# Mutating a minibinder against a universal stress protein

The target is a universal stress protein from Spirochaetota, or possibly one domain of it. Its binding site spans a helix face, where polar side chains surround a methionine, and a neighbouring stretch, mostly loop, that is rich in aromatic residues.

Target sequence: MKILVPLDFSKSAESITKYAVDLARKLNGDLTFYHVIDERNFFTYNTVYTFPEYYPEVKLDEESQQQMKESAETEFKKMIESFEIKDINYNIEVDIGIPYSQICDYAKENKYDLVIIGSHGKTNLKDIFLGSVVDYISHHIDIPILIYKIDISKRK

Starting binder: MTLIEQYRIQIIRATNGIDLLEFLLRTSDPLTPKVRARFRRIVRTKRAYRAGYIRLLRQEIRREAAQQ

The predicted pose of the binder on its target:
């Protein structure tokens, strides 16, 4: 059984991971910890539609994208390793894309059996509830989705 | 989507991009000097964009208030 666990660098990553590890033990499953760098933060900020002033578009060349991905992979691996996971097969993957779309595509292409989504990451709780990642994913894949509800304050 | 909502989204995206790049710049990682310099330039550009969107947001809030 293959289980996909999308994570960000927030504090909630540890509690989601602990839950995913416990579930994987019960299901005799393998984990993939998956981080998506949101490309909209870097590649798509065309202001021409609403700005009267021209701002030069900033694009990352291939070398910069590759090094950003590699640096993020190193930091993501450090974070996952700090959780001291034992007796579970896991791997780590980082991609650049639009998070909810990339998660759906990656899960389908690699034939995952389950996707575990945290309800609160660095994304605001409001964003998750209104046209949220959960709503998009549930309408675009037929793979079972488990929503792990994080008990957090709005300070995150 | 209103203009206010559009401006808020752009401010959030600029902030998230700045935060990730500054995080990667501060940690021990495989960034070459050329890429480090490019990341620093992107951060400066994103700060300028964010400042512009903040001004537009404030202006649009005042315009909507004045139309009531």
């Amino acid at each position: 059984m293959k289980i996909l666990v999308p994570l960000d660098f927030s504090k909630s990553a540890e509690s989601i991971t602990k839950y995913a590890v416990d579930l994987a033990r019960k299901l005799n499953g393998d984990l993939t910890f998956y981080h998506v760098i949101d490309e909209r933060n870097f590649f798509t900020y065309n202001t021409v539609y609403t700005f009267p002033e021209y701002y030069p578009e900033v694009k990352l060349d291939e070398e910069s994208q590759q090094q950003m991905k590699e640096s993020a992979e190193t930091e993501f691996k450090k974070m996952i390793e700090s959780f001291e996971i034992k007796d579970i097969n896991y791997n780590i993957e980082v991609d650049i894309g639009i998070p909810y779309s990339q998660i759906c595509d990656y899960a389908k292409e690699n034939k995952y059996d389950l996707v575990i989504i945290g309800s609160h990451g660095k994304t605001n709780l409001k964003d998750i509830f209104l046209g949220s990642v959960v709503d998009y994913i549930s309408h675009h894949i037929d793979i079972p989705i488990l929503i792990y509800k994080i008990d957090i304050s709005k300070r995150k | 989507m209103t203009l206010i909502e559009q401006y808020r989204i752009q401010i959030i995206r600029a902030t998230n991009g700045i935060d990730l790049l500054e995080f990667l710049l501060r940690t021990s990682d495989p960034l070459t000097p050329k890429v480090r310099a490019r990341f620093r330039r992107i951060v400066r550009t994103k700060r300028a964009y964010r400042a512009g969107y903040i001004r537009l947001l404030r202006q649009e809030i005042r315009r909507e208030a004045a139309q009531q």

The 68-residue binder consists of two helices joined by a loop. That loop and the helix ends beside it meet the target helix from Glu63 to Glu75. Both binder helices touch target Phe42, and helix 2 continues along the target's long loop.

All structures and changes in binding described here come from computation, not measurement. Each variant is built on the baseline, the best design so far, and compared with it.

## Leu24Val, Thr32Ile and Tyr49Phe

Binder Leu24, in helix 1, rests against target Met68 and Ser71. Loop residue Thr32 hydrogen-bonds to target Gln67, and Tyr49, in helix 2, meets target Tyr45 and Tyr55. In silico, this variant's affinity falls far below the baseline's. No reliable pose emerges. Removing the Thr32 hydroxyl may contribute, but its effect cannot be separated from the others.

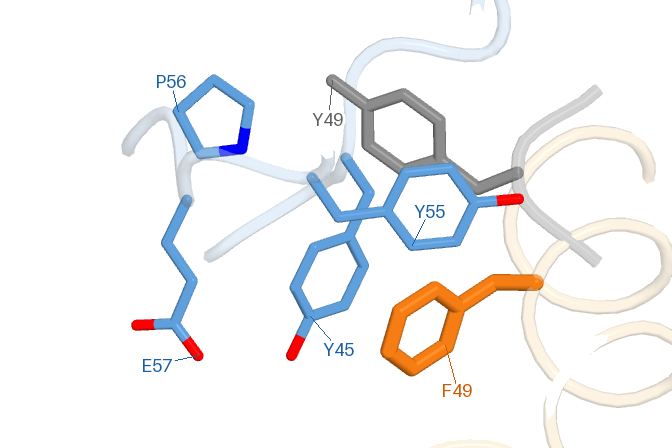
Tyr49Phe near target Tyr45 and Tyr55, with the old side chain gray, the new one orange and target residues blue. Each close-up shows one of several predicted models, with close polar atoms joined by dashes; the discussion ignores those that don't recur across predictions.

## Arg13Tyr, Asn16Glu and Thr45Ser

Binder Arg13 lies against target Arg40 despite their shared charge, Asn16 grazes target Asn41, and Thr45 contacts target Val58. After these mutations, the binder is predicted to bind more loosely. Tyrosine removes the positive pairing and reaches target Phe129, but glutamate lands near the negative target Asp8, and serine loses Val58. The new repulsion and lost packing may outweigh the relief.

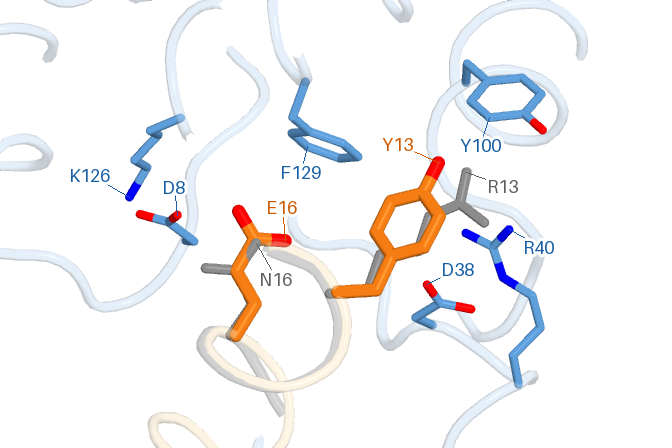
Arg13Tyr and Asn16Glu near target Asp8, Arg40 and Phe129, with the old binder laid onto the new pose.

## Leu24Tyr, Val35Tyr and Gly52Leu

Binder Leu24 sits on target Met68 and Ser71, while Val35 nestles among target Glu63, Ser64 and Gln67. Gly52 only brushes target Phe51. In our computational screen, these mutations are predicted to weaken binding greatly. The binder cannot be placed with confidence, although a tyrosine could plausibly crowd the space valine occupied.

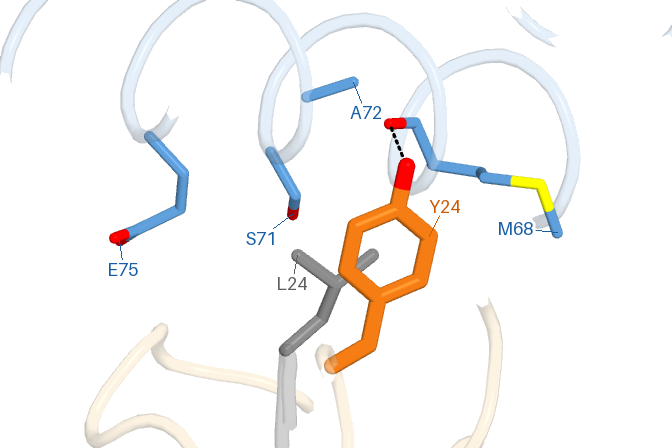
Leu24Tyr beside target Met68, Ser71, Ala72 and Glu75.

## Phe23Tyr, Asp29Ser and Leu56Ala

Binder Phe23 leans on target Glu75, Asp29 hydrogen-bonds to target Ser71, and Leu56 touches target Phe51. For this binder, the combination is predicted to be roughly binding-neutral. Each new residue keeps its predecessor's partner, which may explain the tolerance, and serine also bonds to target Glu75. The starting design remains the baseline.

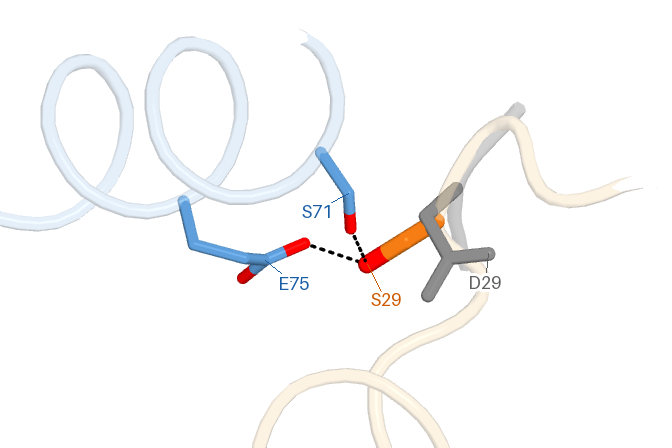
Asp29Ser beside target Ser71 and Glu75.

## Gln10Glu, Asn16Gly and Leu24Tyr

Along binder helix 1, Gln10 and Asn16 skim target Tyr45 and Asn41 respectively, and Leu24 contacts target Met68 and Ser71. These mutations make predicted binding much weaker. Tyrosine keeps leucine's partners and adds target Ala72, but binder Leu20 and Leu21 both lose target Phe42. That lost hydrophobic packing may be costly, and glycine may also destabilize the helix.

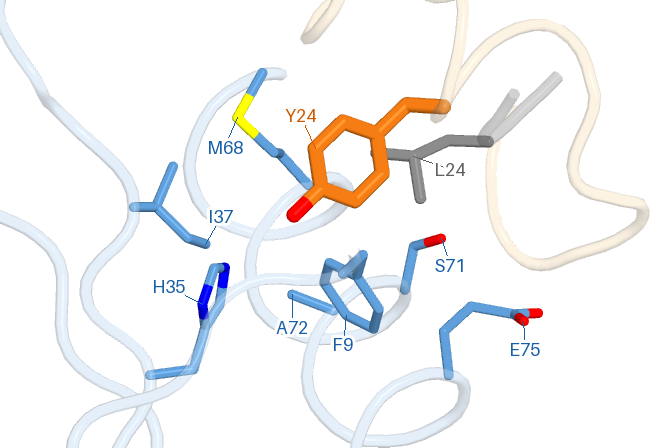
Leu24Tyr among target Ile37, Met68, Ser71, Ala72 and Glu75.

## Tyr7Arg, Phe23Val and Leu31Phe

Binder Tyr7 has no consistent partner, Phe23 lies against target Glu75, and Leu31 against target Gln67. In silico, affinity declines relative to the baseline. The new phenylalanine adds target Ser71, but valine no longer reaches Glu75. Binder Leu20 loses target Phe42 and Leu24 loses target Met68, suggesting a poorer hydrophobic fit despite the other contacts they gain.

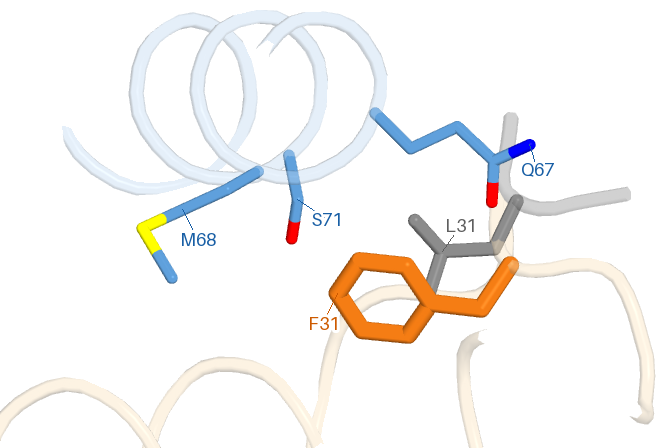
Leu31Phe beside target Gln67, Met68 and Ser71.

## Thr32Gln, Phe39Thr and Lys46Leu

Binder Thr32 hydrogen-bonds to target Gln67, and Phe39 covers target Met68. Lys46 touches target Phe42 and bonds to the backbone of target Asn41. After these mutations, the binder is expected to bind far more loosely. There is no dependable pose to inspect, but small, polar threonine is probably a poor substitute for a ring against methionine.

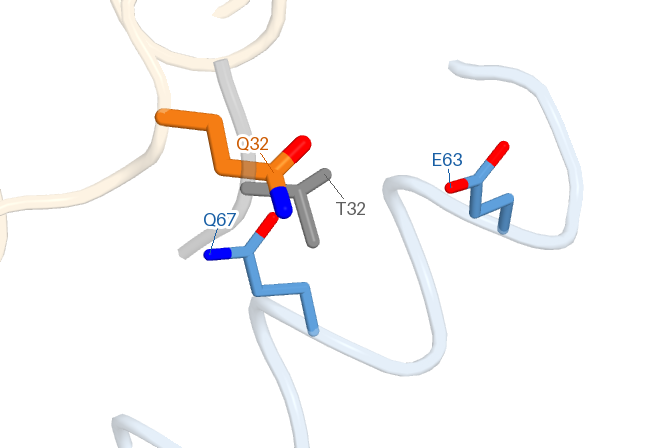
Thr32Gln beside target Glu63 and Gln67.

## Leu24Asn, Thr45Ile and Lys46Ser

Binder Leu24 contacts target Met68 and Ser71, Thr45 target Val58, and Lys46 target Asn41 and Phe42. In our computational screen, this set is predicted to weaken binding sharply. The pose is uncertain. Asparagine and serine both offer less nonpolar surface, which could leave the target's methionine and phenylalanine poorly covered.

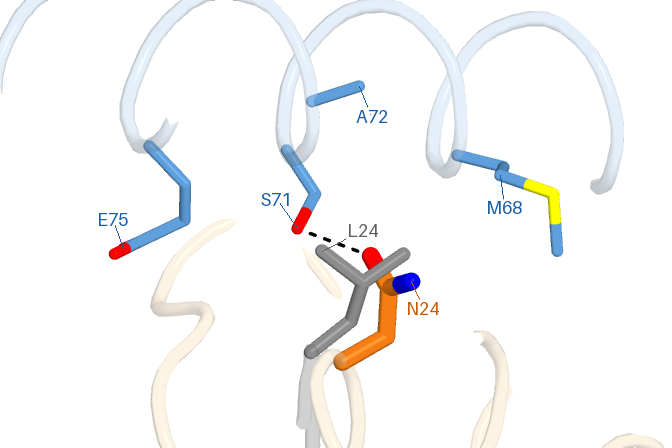
Leu24Asn beside target Met68, Ser71, Ala72 and Glu75.

## Arg13Asp, Leu24His and Arg38Tyr

Binder Arg13 adjoins target Arg40, Leu24 meets target Met68 and Ser71, and Arg38 lightly touches target Lys59 to Asp61 and Ser64. For this binder, the mutations are expected to hinder binding severely. No trustworthy pose explains why. Aspartate could in principle attract target Arg40, but any such benefit fails to rescue the combination.

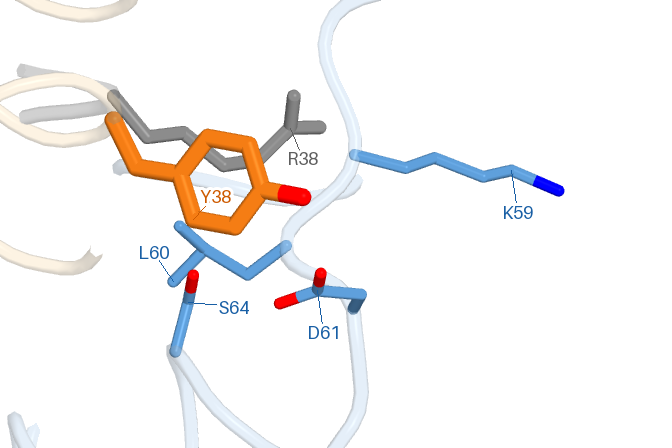
Arg38Tyr near target Lys59, Leu60, Asp61 and Ser64, with the variant laid onto the baseline pose.

## Arg13His, Arg38Ser and Tyr49His

Binder Arg13 contacts target Arg40, Arg38 skirts the target loop around Asp61, and Tyr49 rests on target Tyr45 and Tyr55. The mutations make modelled binding weaker. Both histidines retain the old partners, yet the binder shifts, taking Leu20 and Leu21 off target Phe42. That loss may matter more than the local changes.

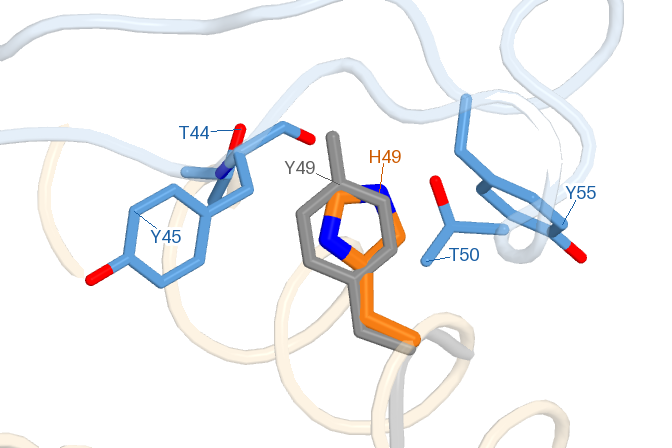
Tyr49His near target Thr44, Tyr45 and Tyr55, with the old binder laid onto the new pose.

## Phe23Trp, Arg38Gln and Gly52Ala

Binder Phe23 presses on target Glu75, while Arg38 and Gly52 make only glancing contact around target Asp61 and Phe51 respectively. In silico, affinity drops below the baseline's. Glutamine hydrogen-bonds to target Asp61 and Ser64, and tryptophan adds target Phe9. However, the binder moves and its leucines again leave target Phe42, for which the new contacts apparently do not compensate.

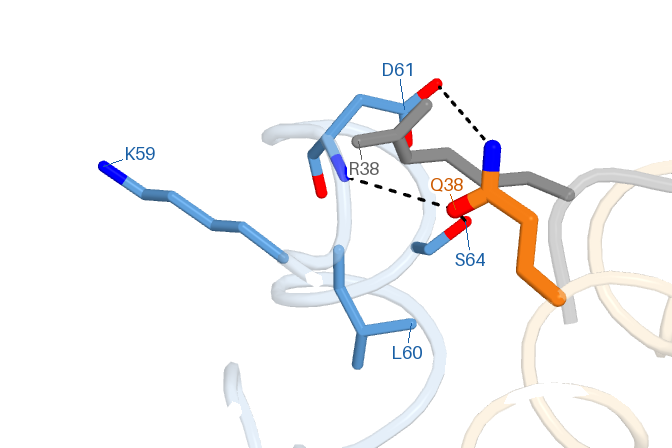
Arg38Gln beside target Lys59, Leu60, Asp61 and Ser64.

## Lys46Leu, Ala48Arg and Tyr49Lys

In binder helix 2, Lys46 bonds to the target Asn41 backbone and touches target Phe42, Ala48 lacks a stable partner, and Tyr49 lies on target Tyr45 and Tyr55. After these mutations, the binder is predicted to bind tighter, and this variant becomes the baseline.

Leucine packs against target Phe42 and Thr44, while arginine just reaches target Tyr55. The new lysine keeps Tyr55 and hydrogen-bonds to the backbone of target Phe43 and Tyr45. It plausibly suits this loop because its carbon chain can lie on a ring while its amine reaches carbonyl oxygens. Binder Gln10 also gains target Thr47 and Val48. Lys46Leu fared poorly alongside Thr32Gln and Phe39Thr, so credit belongs to the set.

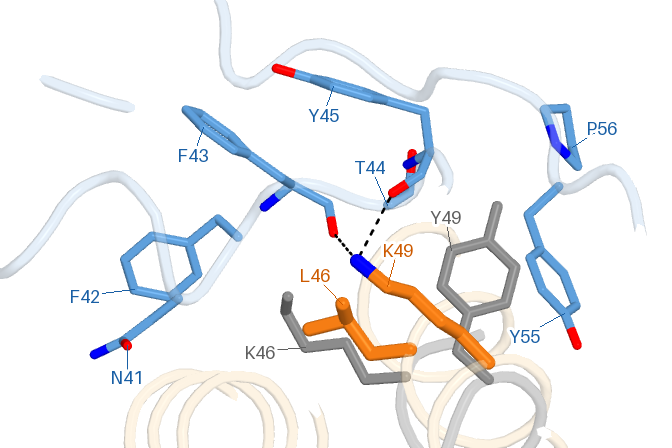
Tyr49Lys and Lys46Leu beside target Phe42, Phe43, Thr44, Tyr45 and Tyr55.

## Gln6Arg, Gly17Val and Arg38Lys

In the new baseline, binder Gln6 brushes target Val48, and Gly17 target Asn41 and Phe42. Arg38 now forms a salt bridge with target Asp61 and bonds to the target Lys59 backbone. In our computational screen, the mutations are predicted to weaken binding greatly. Lysine keeps only the salt bridge, the new arginine finds no lasting partner, and the pose moves. Valine presses on target Asn41, perhaps wedging apart surfaces that glycine let approach.

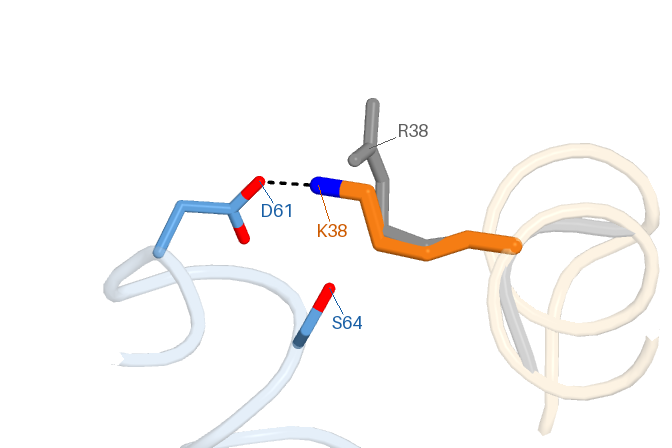
Arg38Lys near target Asp61 and Ser64, with the old binder laid onto the new pose.

## Phe23His, Leu24Trp and Phe39Trp

Binder Phe23 touches target Glu75, Leu24 target Met68 and Ser71, and Phe39 target Leu60, Ser64 and Met68. For this binder, the mutations are predicted to help binding, and all three join the baseline.

Binder His23 and Trp24 hydrogen-bond to target Glu75, and Trp39 to target Ser64. Both tryptophans pack against target Met68, although binder Thr32 gives up its bonding to target Gln67. Tryptophan combines a broad nonpolar face with an NH donor, which seems to suit a methionine ringed by polar residues. Variants with tyrosine or histidine at position 24 fared badly, so exact geometry or the accompanying mutations probably matter.

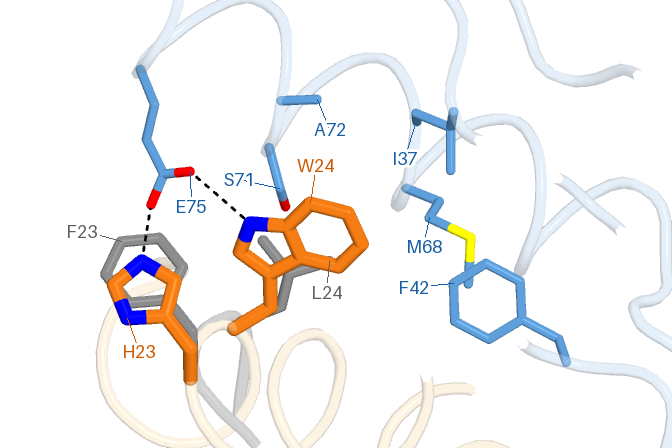
Leu24Trp and Phe23His near target Met68, Ser71, Ala72 and Glu75.

## Gln6His, Ser28Thr and Tyr53Asn

Binder Gln6 rests on target Val48, Ser28 hydrogen-bonds to target Ser71, and Tyr53 contacts target Val48 and Phe51. The mutations make computed binding little different, so the baseline stays. Histidine and threonine preserve the old contacts, while asparagine trades ring packing for a hydrogen bond to target Asn46, possibly an even exchange.

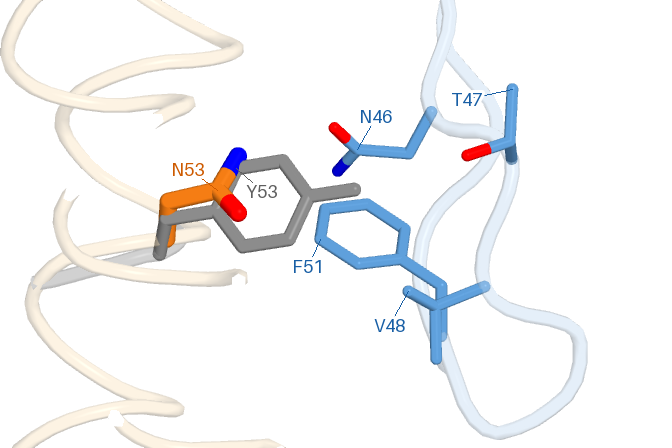
Tyr53Asn beside target Asn46, Thr47, Val48 and Phe51.

## Asn16Ala, Leu31Arg and Leu46Glu

Binder Asn16 lies against target Asn41, Leu31 against target Gln67, and Leu46 against target Phe42 and Thr44. In silico, affinity declines steeply from the baseline. No convincing pose results. Both leucines become charged, and burying glutamate beside a phenylalanine would probably carry a high cost in shedding water.

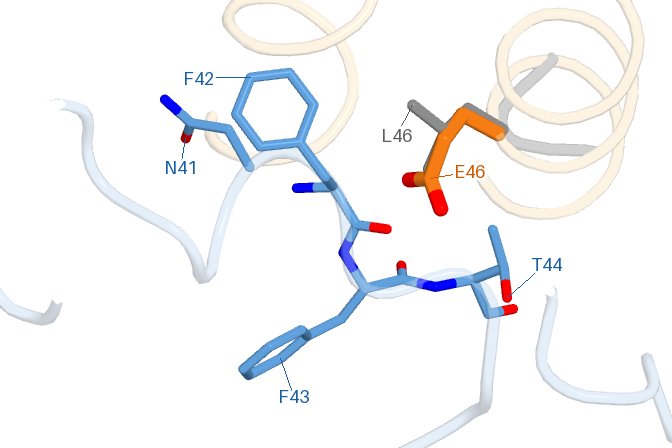
Leu46Glu near target Phe42 and Thr44, with the variant laid onto the baseline pose.

## Val35Arg, Trp39Gly and Ile42Arg

On one face of binder helix 2, Val35 meets target Glu63 and Gln67, Trp39 target Ser64, Gln67 and Met68, and Ile42 target Val58 and Leu60. After these mutations, the binder is predicted to bind much more loosely. Its placement is unresolved, but deleting a large ring and adding charges on either side presumably dismantles this hydrophobic face.

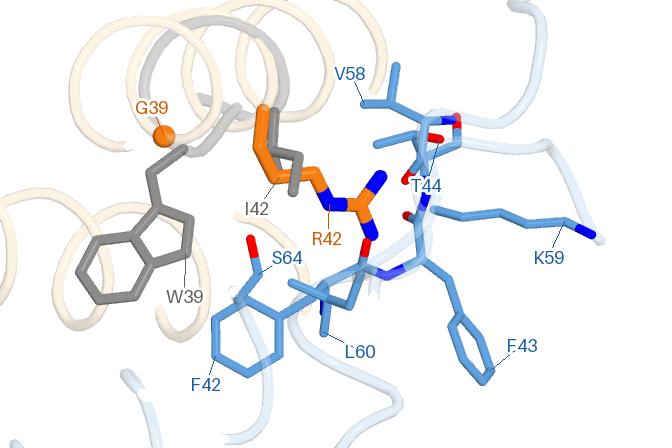
Ile42Arg and Trp39Gly near target Val58, Leu60 and Ser64, with the variant laid onto the baseline pose.

## The resulting design

The best design carries Lys46Leu, Ala48Arg and Tyr49Lys together with Phe23His, Leu24Trp and Phe39Trp. It is predicted to bind far better than the starting design, and its interface is modelled with confidence.

Final binder: MTLIEQYRIQIIRATNGIDLLEHWLRTSDPLTPKVRARWRRIVRTLRRKRAGYIRLLRQEIRREAAQQ

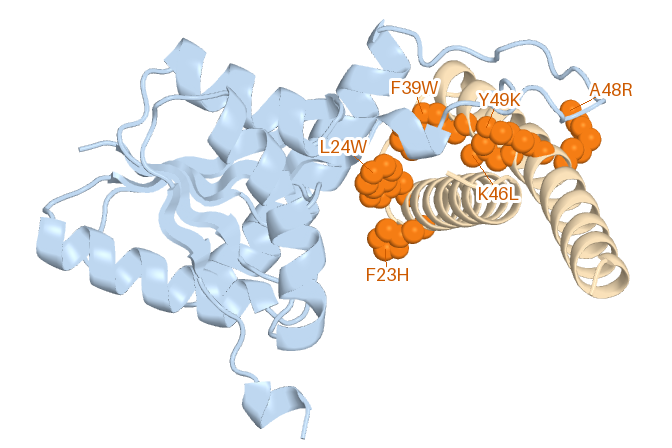
The whole final complex, with the target pale blue, the binder pale orange and side chains that differ from the start as orange spheres.

## What this target wants from a binder

The predictions favor hydrophobic packing bordered by hydrogen bonds, though no variant isolates a single mutation. Binder leucines 20, 21 and 46 cover target Phe42, and Ile42 covers target Val58 and Leu60. On the target helix, the favored arrangement has binder tryptophans 24 and 39 against Met68, bonding to Glu75 and Ser64 respectively, supported by a hydrogen-bonding ring at binder position 23 and compact valine at 35. Along the target loop, it has binder lysine 49 reaching the backbone. Binder positions 28, 29, 53 and 56 appear to tolerate the substitutions tried.

The predictions disfavor combinations that put charges at binder positions 31, 35 or 42, glutamate at 46, valine at 17, or smaller side chains at 24 or 39. They also argue against gaining contacts at the expense of target Phe42: every variant modelled with binder Leu20 pulled off that ring is predicted to bind more weakly.